# Designing a minibinder against a YCII-related protein

The target was a YCII-related domain-containing protein from leotiomyceta.

Target sequence: MPKFMLLVRATHDSESGIPPSTAIIEEMMAYNTSLSEAGILLGAEGFLSSSKGARVSFTPQNESSVAPGPFTIESIISGFWIIKSKSLDEAISWARKAPFRAEGSAIEVRQIAGPEDFFGNQLTDELKTHEEELRRRTEERAVGE

Starting binder: SEEEKREYFKLAIKLIKRLEKLEKKGRSTKKSRRMLKLLIRLVEEGDFESLKKFFSNYFKFFF

Structure prediction before any mutation:
């Protein structure tokens, strides 16, 4: 089944560390529980403020430089969910249920690339089955820890 | 702030119930089981300051 990342854009509140109200916390608890109850939640994490992060940039000569945070609000991701979904439209439907209200709130919905995206229509059923089994075993080892 | 204490303990109890329900359905993760153990301990100890810190950072856990 395809995987999607729901990338949460930062807001002034998330970057400043302002704690949410208890009502907003409860709504997010209910949302996260609904993803888990549906069996589609593969992972979720929130980030600290970008002031605690950095960007490493590269030149075409593979030289690098480091810019410490904070960054402009438009370019910061504050957290994510990873979900299983059959389609982009279904993943979007889940994202629309998230309880965001703050100014500038947004979720970018992106499909995570899988083997079928690299091989297109030429992947045989045997190759797809083998790749799916290998990935499944890798995921089971990670979860079982 | 007795009202504030009551609000955070109510949140903790609600989250405990949700996590226990997930565990009974076979939907728990290592992360959710750790969270459940921590919340039960904080409620049993009456540790308001730690509960407030946990919930004040809840969205950093997810954004």
């Amino acid at each position: 089944m395809p995987k999607f990342m729901l990338l949460v854009r930062a807001t002034h509140d998330s970057e400043s560390g302002i704690p949410p109200s208890t009502a907003i916390i409860e709504e997010m608890m209910a949302y996260n529980t609904s993803l888990s109850e549906a069996g589609i939640l593969l992972g979720a994490e929130g980030f600290l403020s970008s002031s605690k992060g950095a960007r490493v940039s590269f030149t075409p000569q593979n030289e690098s430089s480091v810019a410490p945070g904070p960054f402009t609000i438009e370019s910061i991701i504050s957290g994510f969910w990873i979900i299983k979904s059959k389609s982009l439209d279904e993943a979007i439907s889940w994202a629309r249920k998230a309880p965001f209200r703050a100014e500038g709130s947004a979720i970018e919905v992106r499909q995570i690339a899988g083997p079928e995206d690299f091989f297109g229509n030429q992947l045989t059923d045997e190759l797809k089955t083998h790749e799916e089994e290998l990935r499944r075993r890798t995921e089971e080892r990670a979860v079982g820890e | 702030s007795e009202e504030e204490k009551r609000e955070y303990f109510k949140l903790a109890i609600k989250l405990i119930k949700r996590l226990e329900k997930l565990e009974k359905k076979g939907r728990s993760t290592k992360k959710s089981r750790r969270m459940l153990k921590l919340l039960i301990r904080l409620v049993e100890e009456g540790d308001f300051e730690s509960l407030k810190k946990f919930f004040s950072n809840y969205f950093k856990f997810f954004f």

Every structure and binding effect described here was predicted by computation, and none was measured.

Round 1. The binder was changed from K to V at position 31, F to E at 59 and F to N at 63. Its predicted affinity for the target decreased. The variant had no reliable pose, so its contacts were unknown. K31 had formed a salt bridge with target E45 and a hydrogen bond to the backbone of target A44, which valine cannot do. F59 had rested on target P20, I24 and M28, a nonpolar patch probably ill suited to a charge.

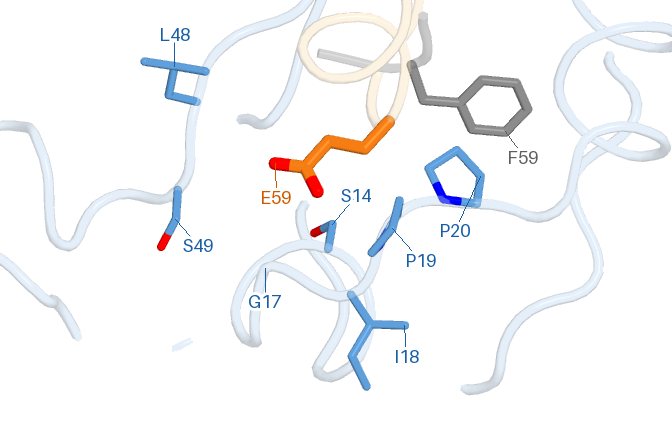
F to E at position 59 near target I18, P19 and P20, with the old side chain gray, the new one orange and target residues blue. The close-ups each come from a single predicted structure, whose polar contacts are dashed; the text goes by what most predictions agree on, which may be fewer bonds.

Round 2. The changes were F to V at position 59 and F to N at 63. Neither this variant nor the current lead, still the starting design, was predicted to bind better. Of the nonpolar patch, V59 reached only target M28, while N63 brushed target L42, G43 and A44. A smaller hydrophobic residue at 59 seemed tolerable, but the changes were not kept.

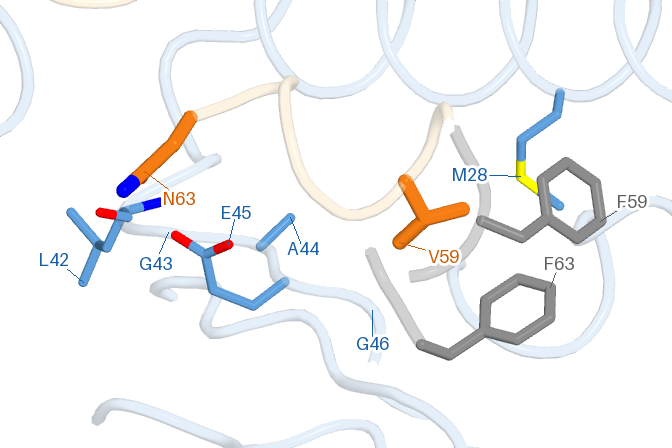
F to V at position 59 and F to N at 63 near target M28 and A44, with the old binder overlaid on the new pose.

Round 3. Four changes came together: S to N at position 56, N to L at 57, F to W at 59 and F to M at 62. They shifted predicted binding favorably, and the variant became the current lead. W59 kept the old ring's contacts and added target I25, while residue 62 moved from target N32 and A44 to M29. The pose shifted, and binder K60 gained a backbone hydrogen bond with target N32. Fuller coverage of the nonpolar surface may have helped, though no change was tested alone.

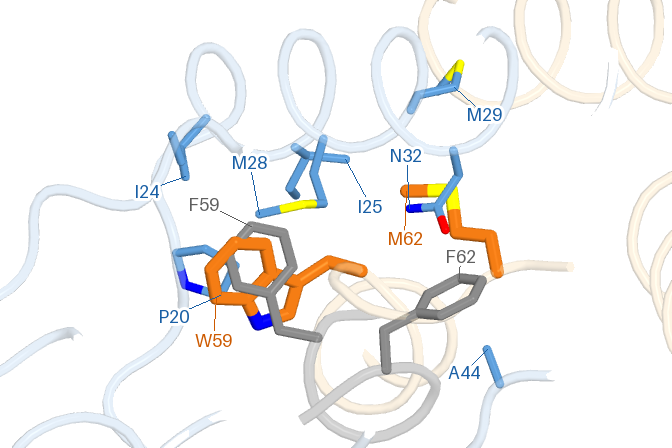
F to W at position 59 and F to M at 62 with target P20, I24, I25, M28 and M29.

Round 4. For K to T at position 25 with M to K at 62, the prediction was a large loss. T25 gave up a salt bridge with target E37, although binder K21 formed one instead. K62 left target M29 for A44 and E45, and the hydrogen bond between binder K60 and target N32 disappeared. A charge at 62 may have unsettled the binder's tail.

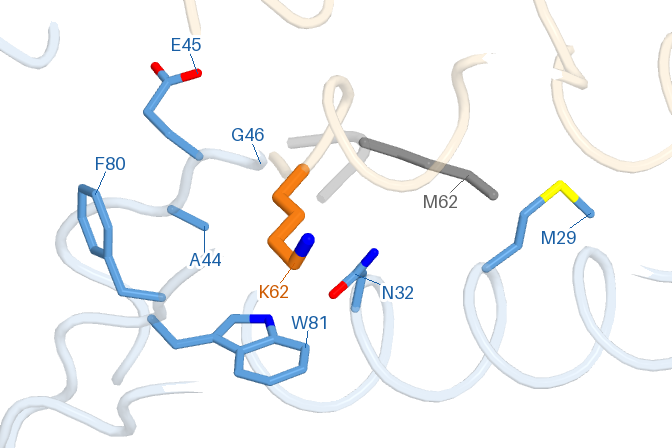
M to K at position 62 with target M29, A44 and E45.

Round 5. With L to Y at position 11 and R to Y at 34, predicted affinity fell sharply. No dependable pose emerged. L11, on the binder's first helix, had fitted against target T22, I25 and E26, whereas R34 had only grazed target E145. Crowding by a ring at 11 was a plausible cause.

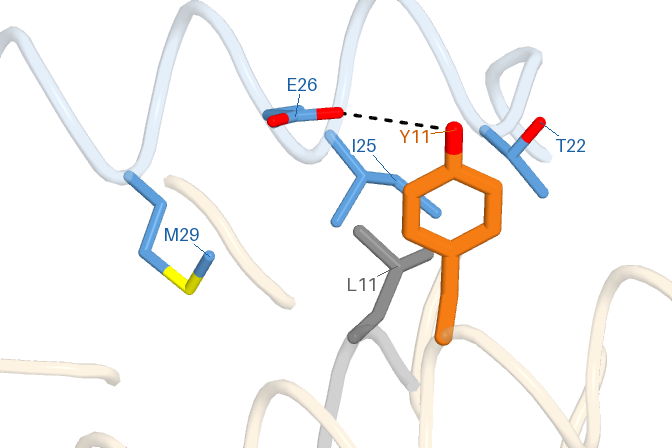
L to Y at position 11 with target T22, I25, E26 and M29.

Round 6. The changes were K to Y at position 30, K to L at 60 and F to Q at 61. The current lead was by far the better predicted binder. F61, in the tail, had lain against the target's strands at V8, A44 to G46 and G79 to W81, but Q61 retained only E45. L60 kept the backbone hydrogen bond, and Y30 loosened a contact with target E145. Losing the ring from that largely nonpolar site was the likeliest cost.

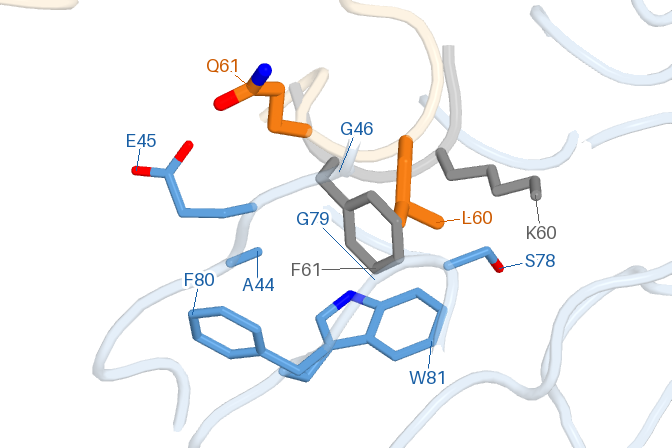
K to L at position 60 and F to Q at 61 with target E45, G46, G79 and W81.

Round 7. This round combined R to T at position 18, K to F at 31, W to G at 59 and F to H at 61. Predicted binding shifted unfavorably. In an altered pose, F31 lacked lysine's polar bonds, G59 hardly met the nonpolar patch, and H61 left the phenylalanine's site to hydrogen-bond with target S78. T18 touched only target T33. With so much disturbed, no single cause stood out.

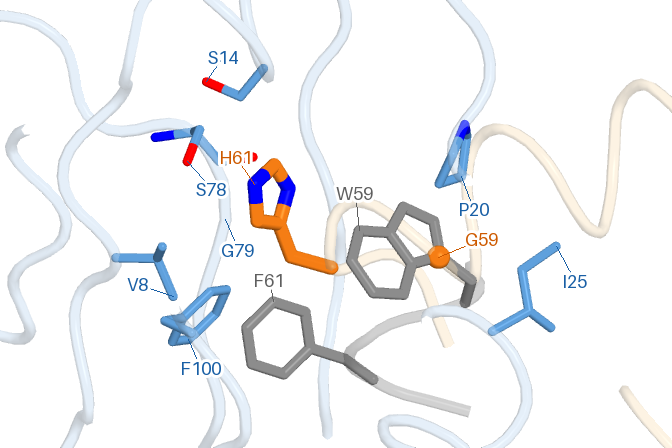
F to H at position 61 and W to G at 59 near target P20, I25 and S78, with the old binder overlaid on the new pose.

Round 8. For S to G at position 1, R to I at 18 and E to D at 23, the prediction was a gain, and all three entered the current lead. R18 had touched target M29 and A30 and hydrogen-bonded to T33, whereas I18 packed against M29 and T33. Positions 1 and 23 made no lasting target contact. A compact hydrophobic residue beside the methionine was therefore the most likely benefit, though it was not isolated.

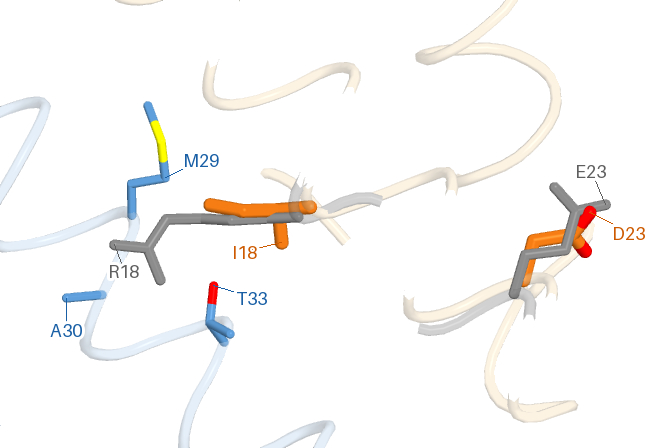
R to I at position 18 and E to D at 23 with target M29, A30 and T33.

Round 9. After Y to S at position 8, F to V at 55 and K to R at 60, predicted affinity dropped steeply. The complex could not be modelled with confidence. Y8 and F55 had both covered target I25, and shrinking them may have exposed it. K60 had lain against target M28 and F100, and arginine's effect there could not be separated out.

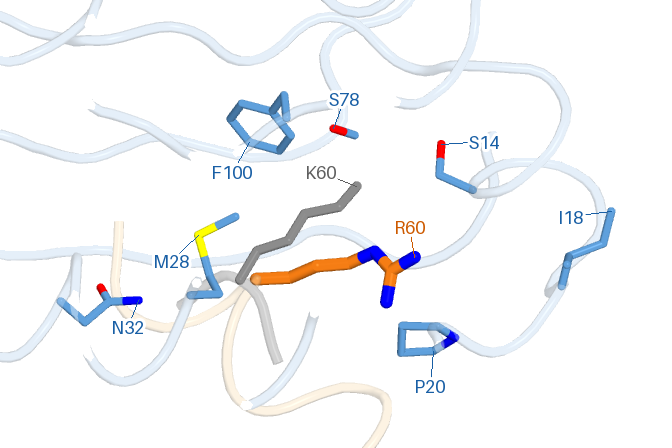
K to R at position 60 near target M28, N32 and F100, with the variant overlaid on the earlier pose.

Round 10. The changes were K to R at position 10 and S to G at 28. The variant was predicted to bind better than the current lead and replaced it. K10 had no steady partner, but R10 formed a salt bridge with target E26, which binder K14 also engaged. Binder E7 lost its hydrogen bond to target T22. The new charge pair probably helped, although G28, in a loop and out of contact, might also have contributed.

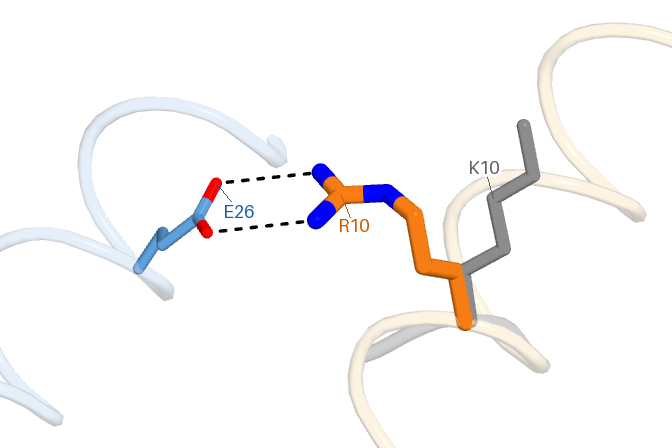
K to R at position 10 with target E26.

Round 11. Placing L to A at position 36 and L to F at 42 in the current lead made predicted binding much worse. Both sat on the binder's second helix, without steady target contact before or after. Yet the pose shifted, and the binder lost R10's salt bridge and the packing of L11 and K14 on target M29. Altered packing within the binder was a possible cause.

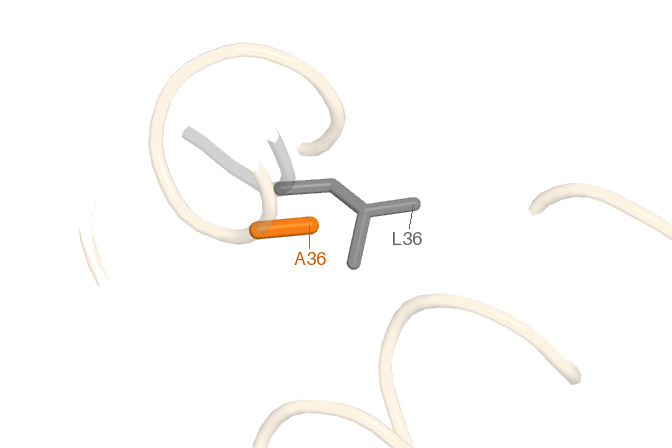
L to A at position 36, with the old binder overlaid on the new pose and no target residue close enough to draw.

Round 12. For R to K at position 41 with L to F at 42, the prediction was essentially no change, and the current lead stayed. Neither position engaged the target. Since F42 was tolerated here, A36 became the stronger suspect for the loss in round 11.

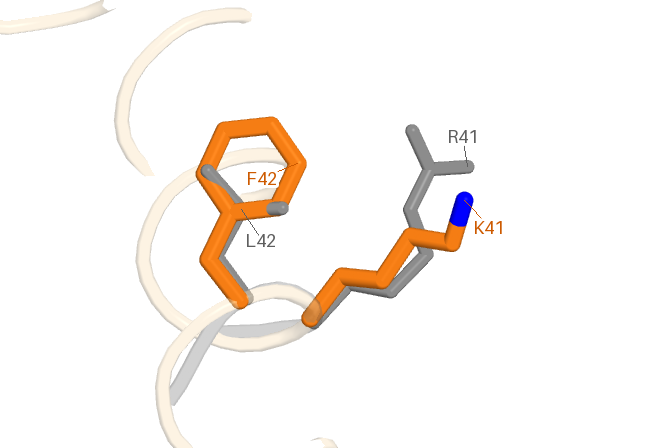
R to K at position 41 and L to F at 42, with no target residue close enough to draw.

Round 13. With L to I at position 11, K to R at 21 and F to Y at 55, predicted affinity decreased. I11 kept target T22 and E26 but lost I25 and M29, suggesting that leucine's shape mattered as well as its size. Y55 still met target I25. R21 gained a salt bridge with target E37, but binder E7 came close to the like charge of target E26.

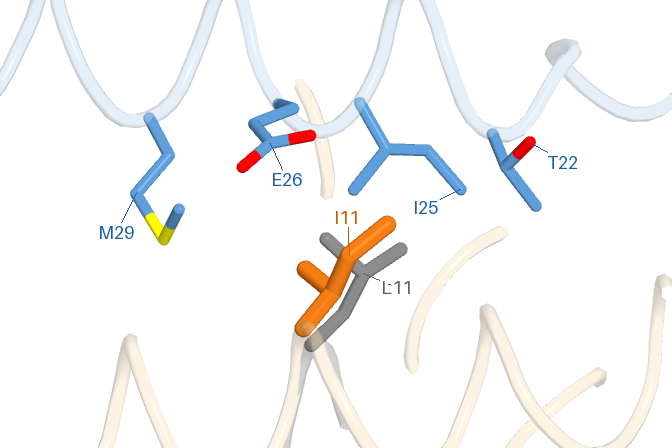
L to I at position 11 with target T22, I25, E26 and M29.

Round 14. The changes were L to Y at position 11, F to W at 55 and K to W at 60. The current lead was the better predicted binder by a wide margin. The variant's pose was too uncertain to read. All three changes added bulk at contact sites, and tryptophan replaced a lysine that had hydrogen-bonded to target S78. Crowding was again plausible.

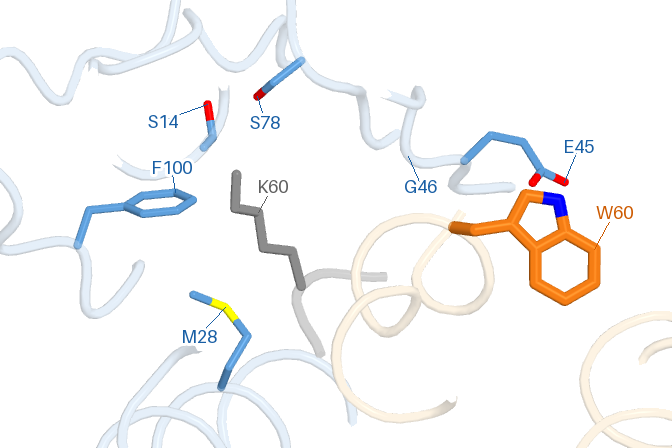
K to W at position 60 near target M28, S78 and F100, with the variant overlaid on the earlier pose.

Round 15. E to S at position 7, L to I at 15 and W to Y at 59 together shifted predicted binding strongly for the worse. Y59 still covered the nonpolar patch and I15 still met target M29, so their own contacts explained little. However, S7 nearly lost target T22, R10's salt bridge broke, and binder L11 and K14 left target M29. The first helix may have seated less well.

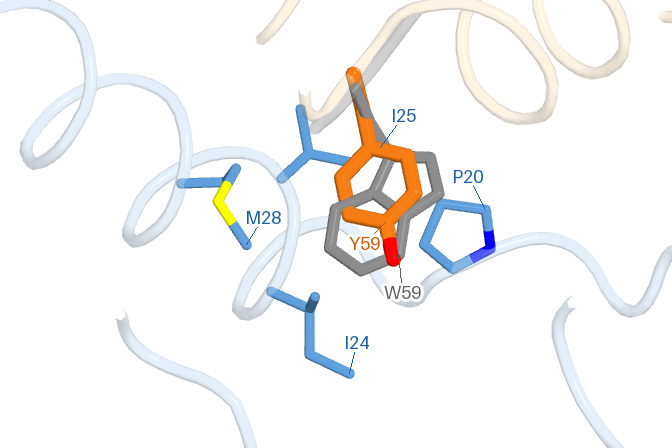
W to Y at position 59 with target P20, I24, I25 and M28.

Round 16. For E to S at position 7, K to L at 14 and F to M at 61, the prediction was a heavy loss. S7 kept its contact with target T22. L14 touched target E26 but could not form lysine's salt bridge, and M61 merely grazed target E45. Even a hydrophobic chain apparently failed to replace the flat ring at 61, though the lost charge pair may have shared the blame.

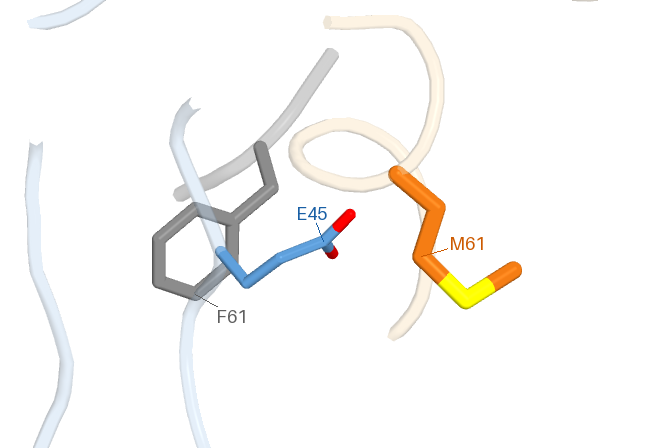
F to M at position 61 with target E45, the old binder overlaid on the new pose.

Round 17. With L to F at position 11, L to N at 15, L to M at 22 and N to M at 56, predicted affinity decreased greatly. No trustworthy pose was found. L11 and L15 had both packed against target M29, so a ring and a polar amide may have spoiled that fit. L22 and N56 had touched target S36 and P19, respectively.

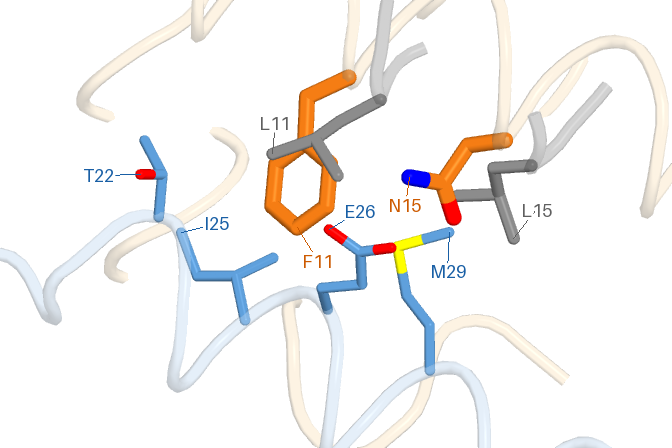
L to F at position 11 and L to N at 15 with target T22, I25, E26 and M29.

Round 18. The changes were L to Y at position 11, I to V at 18, K to P at 21 and K to R at 60. The current lead was predicted to bind far better. The variant's placement was unresolved, as with every ring tried at 11. Proline could also have distorted the first helix, and the effects of V18 and R60 remained unknown.

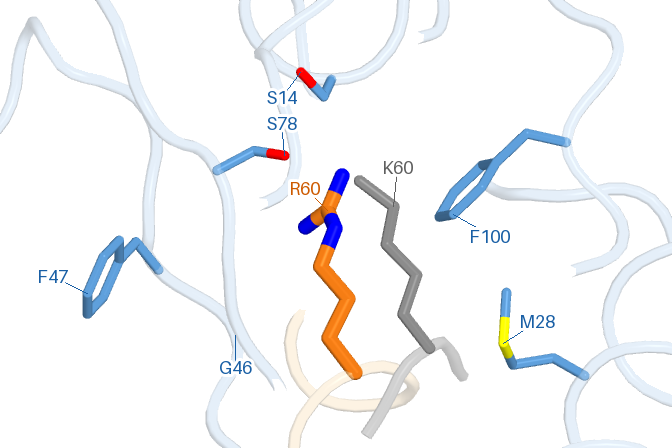
K to R at position 60 with target M28, S78 and F100.

Round 19. K to H at position 14, L to V at 15 and N to F at 56 shifted predicted binding very unfavorably. H14 lost the salt bridge with target E26. V15 still touched target M29, but binder L11 no longer did, and binder I18 left target T33. F56 spread from target P19 onto G17 and I18, which apparently did not make up for those losses.

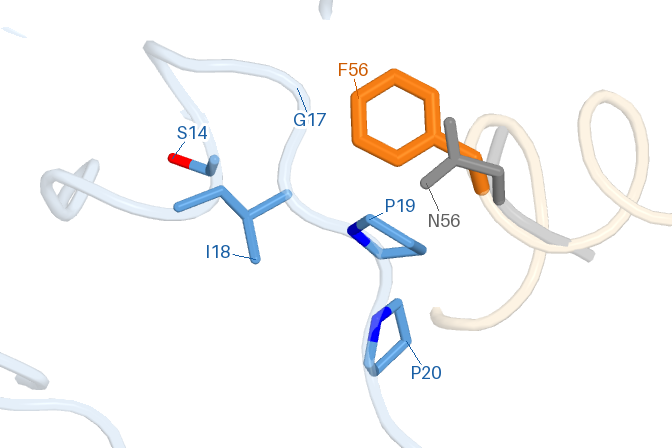
N to F at position 56 with target G17, I18 and P19.

The best design overall came from round 10 and carried the changes of rounds 3, 8 and 10. It was predicted to bind far better than the starting design, with a confidently modelled interface.

Final binder: GEEEKREYFRLAIKLIKILEKLDKKGRGTKKSRRMLKLLIRLVEEGDFESLKKFFNLYWKFMF

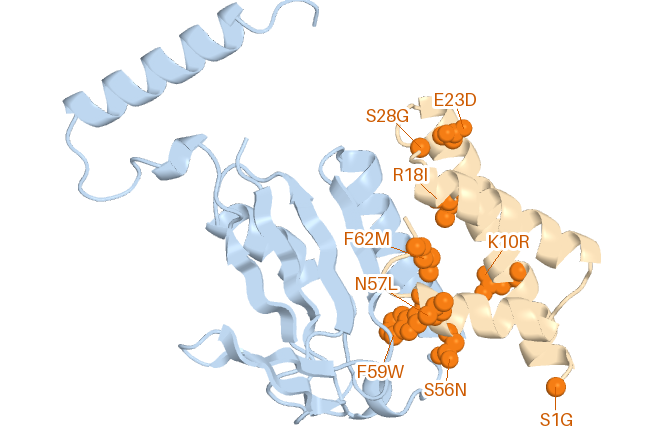
The final complex, with the target pale blue, the binder pale orange and side chains that differ from the start shown as orange spheres.

The predictions favored hydrophobic cover for the target's helical face, although changes always came in groups and each preference is an inference. Binder L11, L15, I18 and M62 gathered around target M29, Y8 and F55 covered target I25, and W59 lay on target P20, I24 and M28. In the tail, the predictions favored phenylalanine at 61 against the target's strands, with K60 hydrogen-bonded to target N32 and S78. They also favored positive partners for the target's glutamates: binder R10 and K14 for E26, and K31 for E45.

The predictions argued against rings or isoleucine at binder position 11, and against replacing K14, L15, K60 or F61. Glutamate or glycine at 59, lysine at 62 and alanine at 36, away from the interface, also appeared only in designs predicted to bind worse.